# Side-chain choices in a minibinder for a LysR protein

The target was a LysR substrate-binding domain-containing protein from Xanthomonas.

Target sequence: MEEIASAEAGLASQSSLPTGRLRVDMPSSFGRHVMLPILLRIGAAHPDLHYTLSFNDHLIDPAQEGIDLTIRFGGVESSGGLVARKLGRQRLVLCASPAYLAAHGTPRTINELQAHRSIVGFRNGQPVGWRFGDKVTAGDFVPQGTHQLNDGDAVIDAAIAGLGICQMPISLVRPHIQSGRLQLVLEECTAYCIEIFALWPRTRHLRPKVRYVVDELVRLSAIGTFD

Starting binder: LDDKIYYLLDSFEKNGKKYTLLGAVDDDEKISAVEVYVNGNVVAFYFKNEEEYEKYAKELEEKGYEIIDEEELKEIVKDTDNPDLKKLFE

The two are predicted to dock like this:
Amino acid sequence: MEEIASAEAGLASQSSLPTGRLRVDMPSSFGRHVMLPILLRIGAAHPDLHYTLSFNDHLIDPAQEGIDLTIRFGGVESSGGLVARKLGRQRLVLCASPAYLAAHGTPRTINELQAHRSIVGFRNGQPVGWRFGDKVTAGDFVPQGTHQLNDGDAVIDAAIAGLGICQMPISLVRPHIQSGRLQLVLEECTAYCIEIFALWPRTRHLRPKVRYVVDELVRLSAIGTFD
Amino acid sequence: LDDKIYYLLDSFEKNGKKYTLLGAVDDDEKISAVEVYVNGNVVAFYFKNEEEYEKYAKELEEKGYEIIDEEELKEIVKDTDNPDLKKLFE
């Protein structure tokens, strides 16, 4: 925390302070649990910075929606010019509740997942597939899609409730692994990482509200906050 | 490529798949590499110069990524009027 406070003091002495309304779109679970604490701390230090925060797991066009800053896993689409910065990568892990595994067995191979109940997200009306391994094509797997939920927190809650196996970024399930509400499965098979991006409009003069927050996210990325 | 700024170079749908092309920007604001994403996952890399190619190509190919050349990239691109792409292909 002292390092963050020191960096903020340095920014204030070298650049315009952030003011005005910053519109940020974020994924539901990652936005709520990872991004929101960071944004709220910045907002508490800068009372003239005001937020409009949205939490969506569907793709939006930031230019069409007037979004100043978008946080996104994976690729992007826009009708306007965008700038992207990689914030980090998250290992995608499989997990399930201990109660589910006691009742249905623990899968020991990827092929055994075919016999298990799956809790999946969906995008554009289609279930999201699961990916494994450190090669792009090596882990393509289409789960049965036993339960389909379009919200990351809901997927995690369903897994905790024992409805099946889910694949999630490690940062979002780590507290539940630590508490014992969820258990990792096929850990030796799950090396795939997904990219996390910060996205903002390409402009000649980046507004201080956007620049300040992006610079802070980049600083946090450099010390591994989003890994 | 992790510590670079990227420009969105192209975005389109083809055969039910969503493509996104991000150009990695060097210190001179020129595109030095392109990452090709399909349905949100990077699948291919283009490198403008031999130094970056030699640095990354073996590791990326071992991980299942495709390294493409300029002609292959031109066949993928849909937004031929993008100024950054025009400069890249000069």

All structures and effects on binding were computed, and none was tested experimentally.

## The first strand and its neighbours

The first design changed the binder's L to I at position 8 and K to S at position 18. Predicted binding was essentially unchanged. I8 still touched target L82 but lost their backbone hydrogen bond, while S18 replaced a salt bridge to target E77 with a hydrogen bond. The starting binder remained the parent sequence.

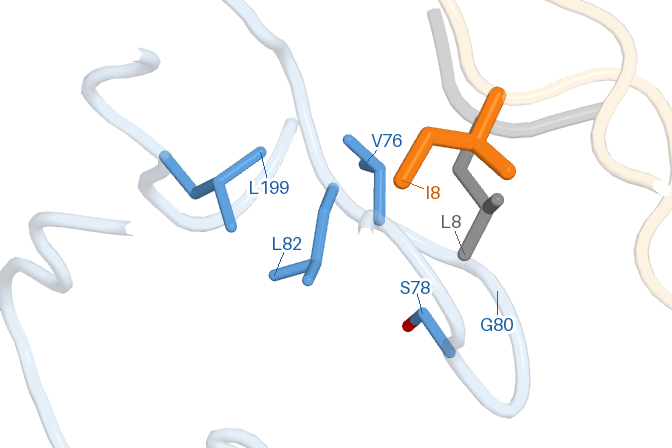
L to I at position 8 near target V76 and L82, with the old side chain gray, the new orange and target residues blue. Only one of the repeated predictions is pictured each time, with dashes for its possible hydrogen bonds; the text goes by what most predictions agree on, which may be fewer bonds.

Changing K to M at position 4, Y to R at position 6 and E to D at position 62 weakened the modelled interaction. Binder Y6 had hydrogen-bonded to target K86; R6 put a positive charge beside that lysine, probably repelling it. Position 4 also lost its backbone hydrogen bond to target R85.

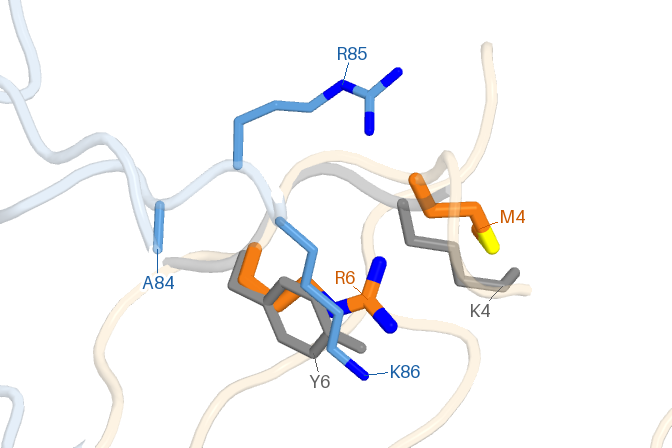
Y to R at position 6 and K to M at position 4, by target A84, R85 and K86.

L to I at position 8, G to R at position 40 and D to V at position 84 gave a poorer predicted binder. R40 gained hydrogen bonds to the target backbone at F73 and G75, but approached positively charged target R123. V84 gave up a salt bridge to target R202. These electrostatic costs may have outweighed the new bonds.

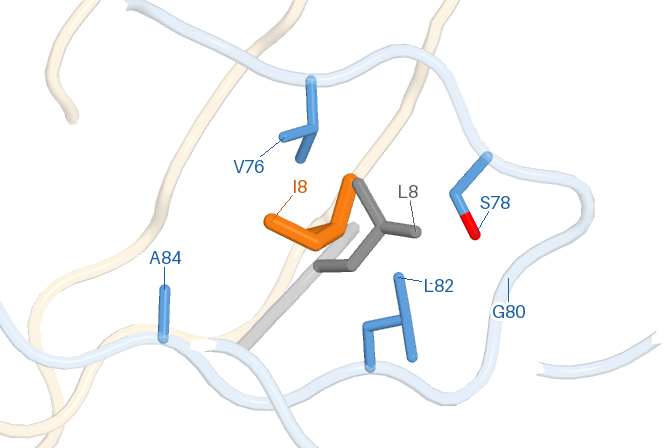
L to I at position 8, with target V76, S78 and L82.

Next came Y to L at position 6, Y to W at position 7 and N to F at position 41, and predicted binding was reduced. All three kept their neighbours, but L6 and F41 lacked the polar groups that had hydrogen-bonded to target K86 and Y192, a possible cause.

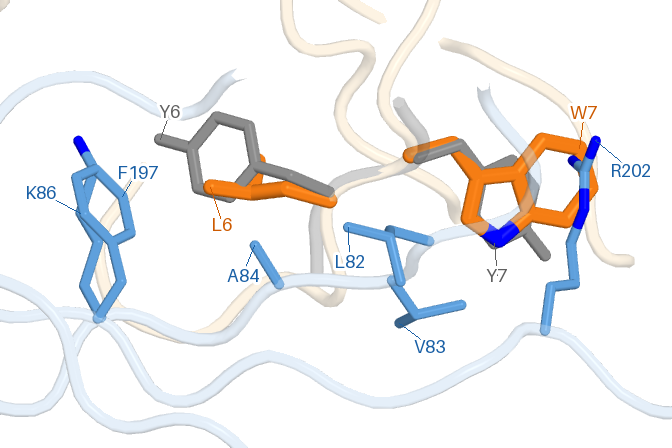
Y to L at position 6 and Y to W at position 7, near target V83, K86 and R202.

With I to L at position 5, Y to F at position 6 and Y to K at position 37, the modelled interaction became much weaker. F6 had no hydroxyl to offer target K86. K37 formed a salt bridge with target E195, apparently too little compensation for this and for its own lost aromatic contact with target F197.

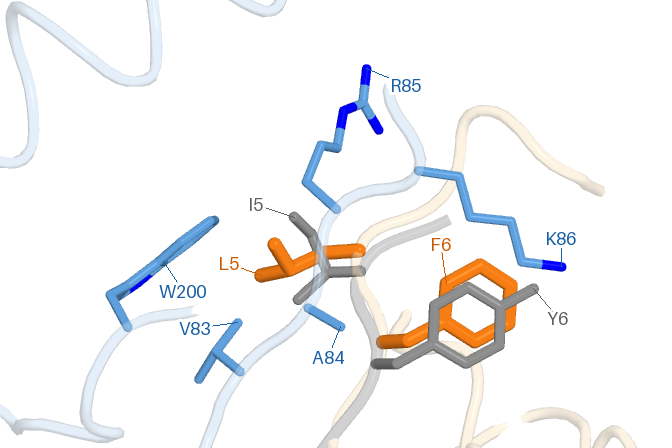
Y to F at position 6 and I to L at position 5, beside target V83, K86 and W200.

## Across the sheet and its loops

K to F at position 18, N to F at position 39 and D to S at position 84 were together predicted to be deleterious. F18 met target G75 and F39 met target R131, but the salt bridges to target E77 and R202 disappeared, which may have mattered more.

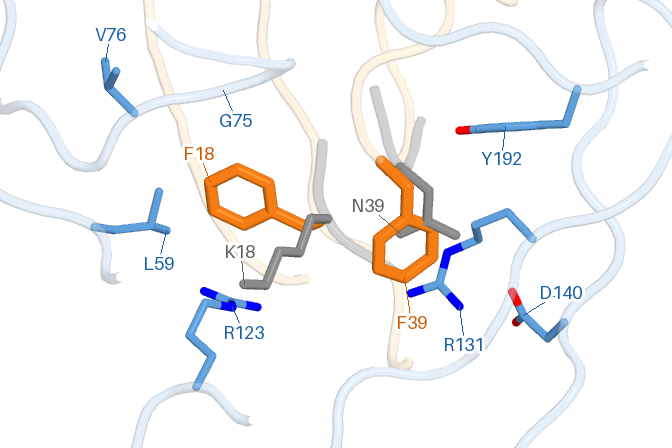
N to F at position 39 and K to F at position 18, near target G75, R131 and Y192, with the old binder overlaid on the new pose.

A design with D to N at position 2, T to V at position 20 and E to T at position 35 was far less likely to bind, by the model. It could not be placed reliably on the target. Binder D2 and E35 had both paired with target K86, and T20 had hydrogen-bonded to the backbone of target V76, so lost polar anchors were a plausible cause.

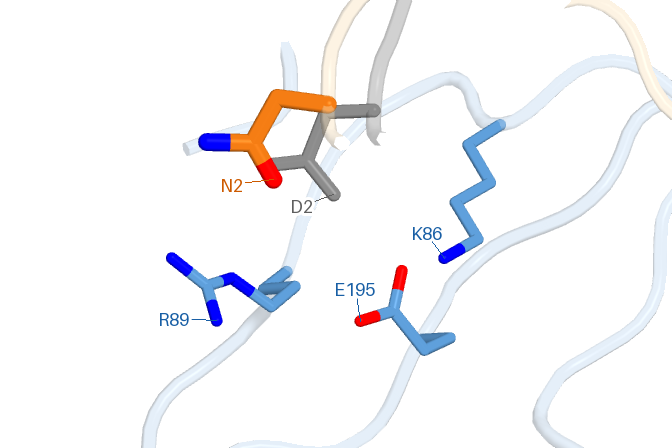
D to N at position 2, overlaid on the earlier pose near target K86, R89 and E195.

L to I at position 22 with Y to F at position 65 sharply reduced predicted binding. The original residues had contacted target F197 and V136, respectively. No dependable binding geometry emerged, so contacts could not explain why such conservative mutations cost so much.

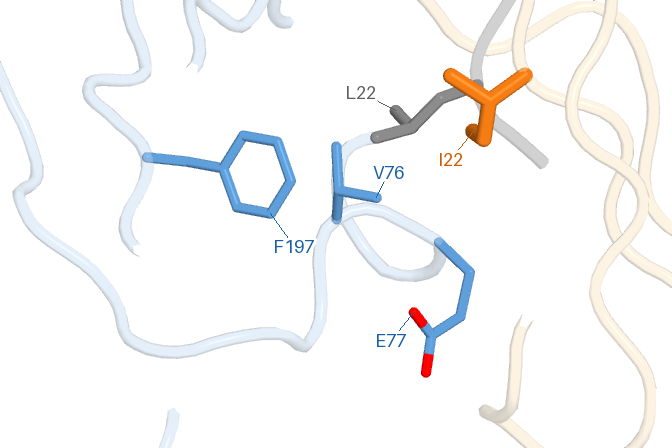
L to I at position 22, with target V76, E77 and F197.

K to Q at position 4 and V to M at position 43 were predicted to be neutral. M43 preserved the contact with target V136, and losing position 4's backbone hydrogen bond to target R85 seemed tolerable. The parent sequence was still the starting binder.

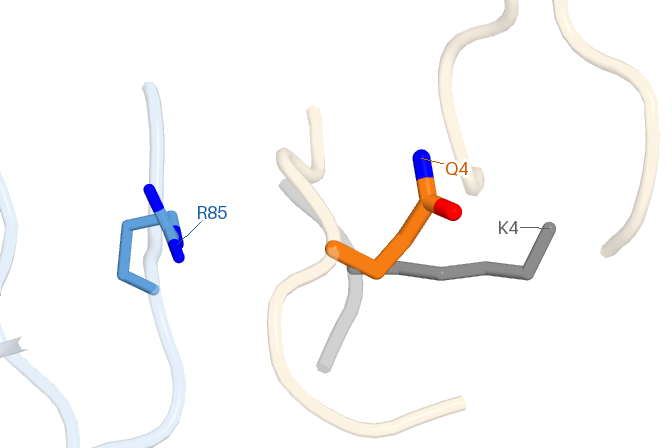
K to Q at position 4, beside target R85.

L to W at position 22 and N to F at position 41 produced a better predicted binder. Where L22 had touched target F197, the larger W22 reached target L82, A84 and L199, plausibly burying more nonpolar surface. F41 stayed against target R131 and Y192 without the old hydrogen bond. Neither mutation was tested alone, and both entered the parent sequence.

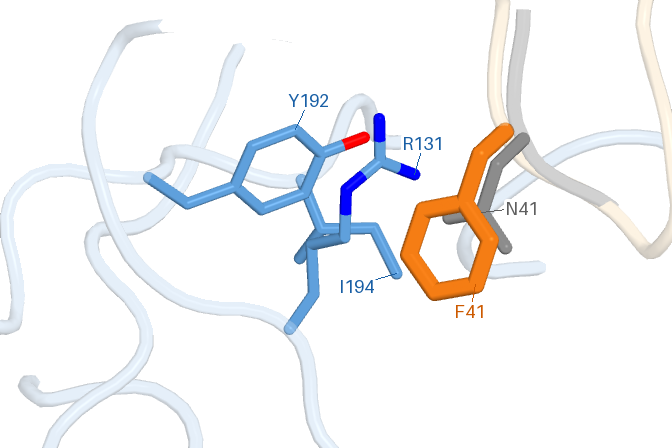
N to F at position 41, among target R131, Y192 and I194.

## The edges of the interface

On this background, I to E at position 5 and G to M at position 40 made the modelled interaction weaker. E5 kept its neighbours, while M40 traded a backbone hydrogen bond with target G75 for contact with target R123. The binder shifted, breaking contacts that included its D84 salt bridge to target R202, which may explain the decline.

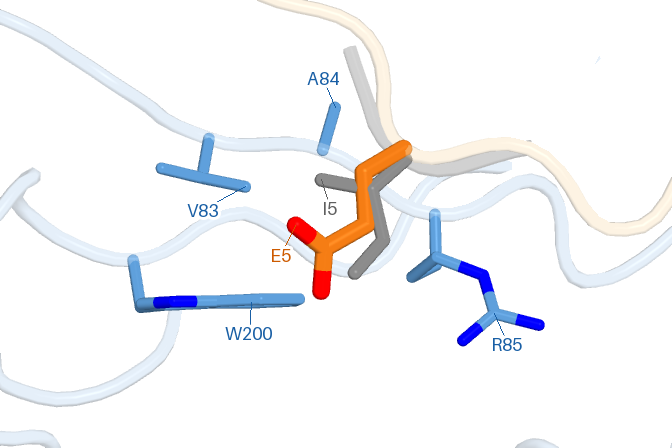
I to E at position 5, near target V83, R85 and W200.

V to N at position 42, K to Y at position 63 and D to Q at position 84 reduced predicted binding. All three new residues only grazed the target. The likely costs were position 63's backbone hydrogen bond with target V136 and position 84's salt bridge with target R202.

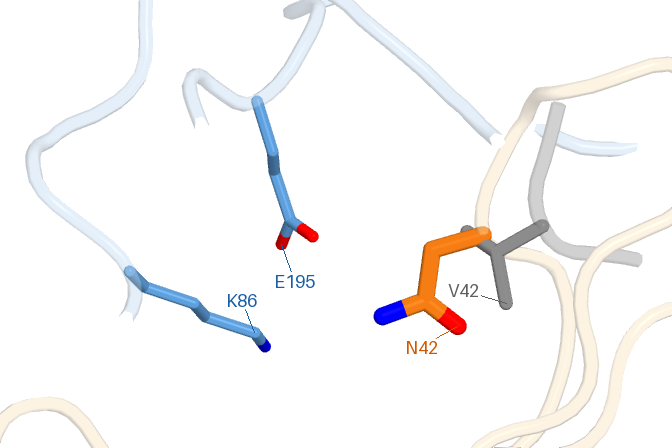
V to N at position 42, by target K86 and E195.

## The sheet face and the adjoining turn

Combining L to G at position 8, T to Q at position 20 and E to L at position 35 was predicted to be deleterious. Q20 hydrogen-bonded to the backbone of target V76, but G8 had no side chain to rest against target L82. Target K86 also lost its contacts with binder positions 35 and 6, and a regained salt bridge from binder D2 apparently did not compensate.

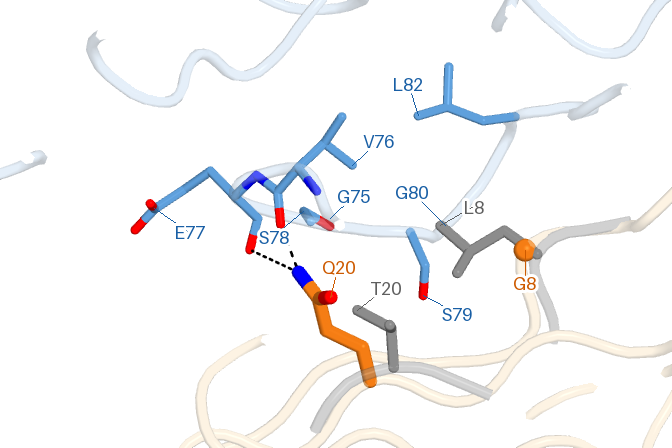
L to G at position 8 and T to Q at position 20, near target V76, E77 and L82.

Y to I at position 6 with W to F at position 22 gave a much poorer predicted binder. I6 kept its backbone pairing with target A84 but left target K86. The smaller F22 touched target F197 instead of L82, A84 and L199. Either loss could have contributed.

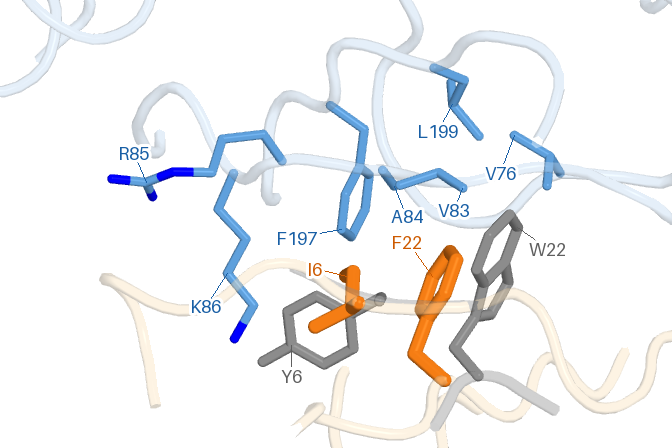
Y to I at position 6 and W to F at position 22, with target A84, K86, F197 and L199.

After K to F at position 18, S to T at position 32 and G to M at position 40, predicted binding improved. F18 added target L59 and V76 to the existing E77 contact, M40 exchanged its bond with target G75 for packing against F73 and I194, and T32 made no lasting contact. Binder W22 also gained a hydrogen bond to the backbone of target G74. Broader hydrophobic coverage probably helped, although F18 and M40 had each appeared in a poorer design, suggesting that context mattered. This became the parent sequence.

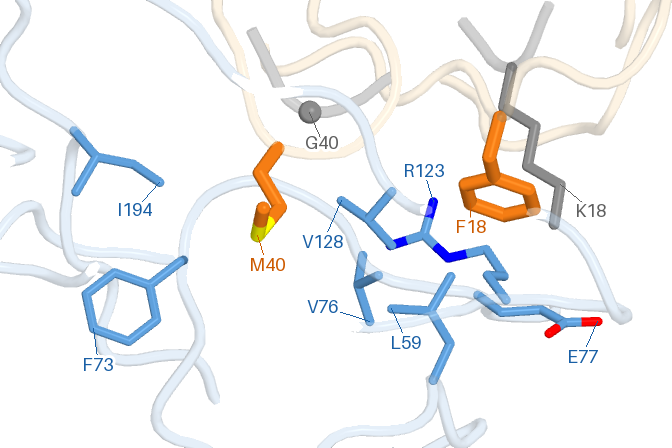
G to M at position 40 and K to F at position 18, among target L59, F73, V76 and I194.

Y to I at position 6, Y to W at position 7 and D to E at position 84 left the design far less likely to bind, by the model. Its placement was too uncertain to assign contacts. Removing binder Y6's hydrogen bond to target K86 was one suspect, since every design replacing that tyrosine had fared worse.

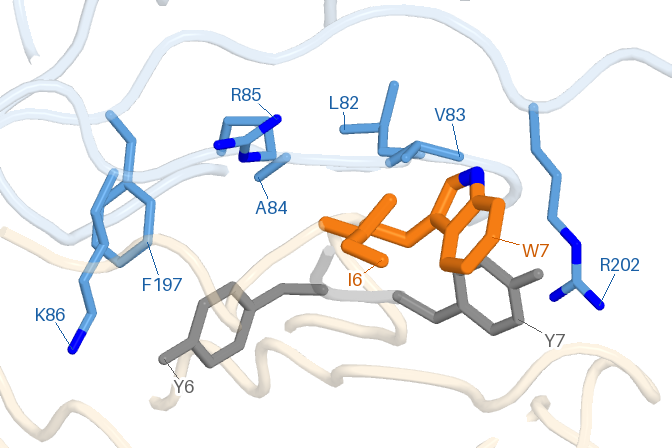
Y to I at position 6 and Y to W at position 7, overlaid on the earlier pose near target V83, K86 and R202.

With Y to W at position 7 and Y to F at position 37, predicted binding was about the same. W7 still lay against target V83 and R202, and F37 against target G74 and F197, although binder W22 lost touch with F197. An aromatic ring seemed sufficient at both positions, and the parent sequence was retained.

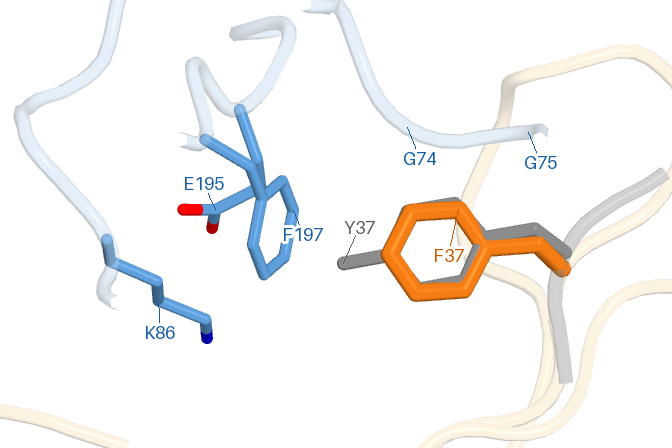
Y to F at position 37, beside target G74 and F197.

## The interface as a whole

The best design was a far better predicted binder than the start. It carried F18, W22, T32, M40 and F41, and its interface was modelled with confidence.

Final binder: LDDKIYYLLDSFEKNGKFYTLWGAVDDDEKITAVEVYVNMFVVAFYFKNEEEYEKYAKELEEKGYEIIDEEELKEIVKDTDNPDLKKLFE

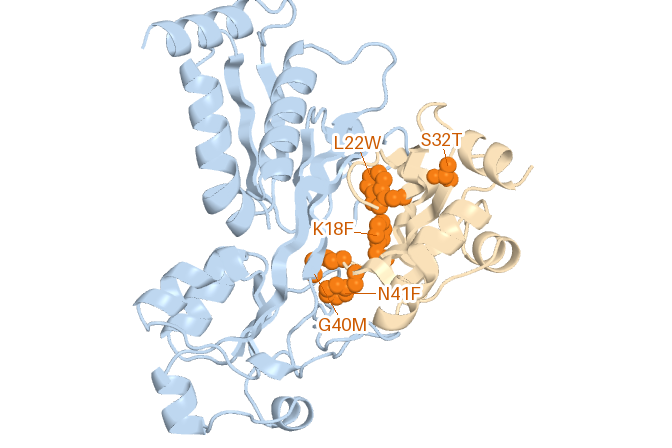
The final complex, with the target pale blue, the binder pale orange and side chains differing from the start as orange spheres.

The predictions favored a binder strand paired through positions 6 and 8 with target A84 and L82, backed by large nonpolar side chains. Binder W22 covered target V76, A84, F197 and L199, while F18 reached target L59, M40 reached target F73, and F41 lay against target Y192 and I194. Aromatic rings suited binder positions 7 and 37, and L or I suited position 8.

They also favored keeping binder Y6 and E35 as partners for target K86, and binder D84 for target R202. Replacing these, removing the side chain at position 8, shrinking W22, or placing arginine near target K86 or R123 accompanied weaker predicted binding. Because mutations always came in groups, each of these preferences remained an inference.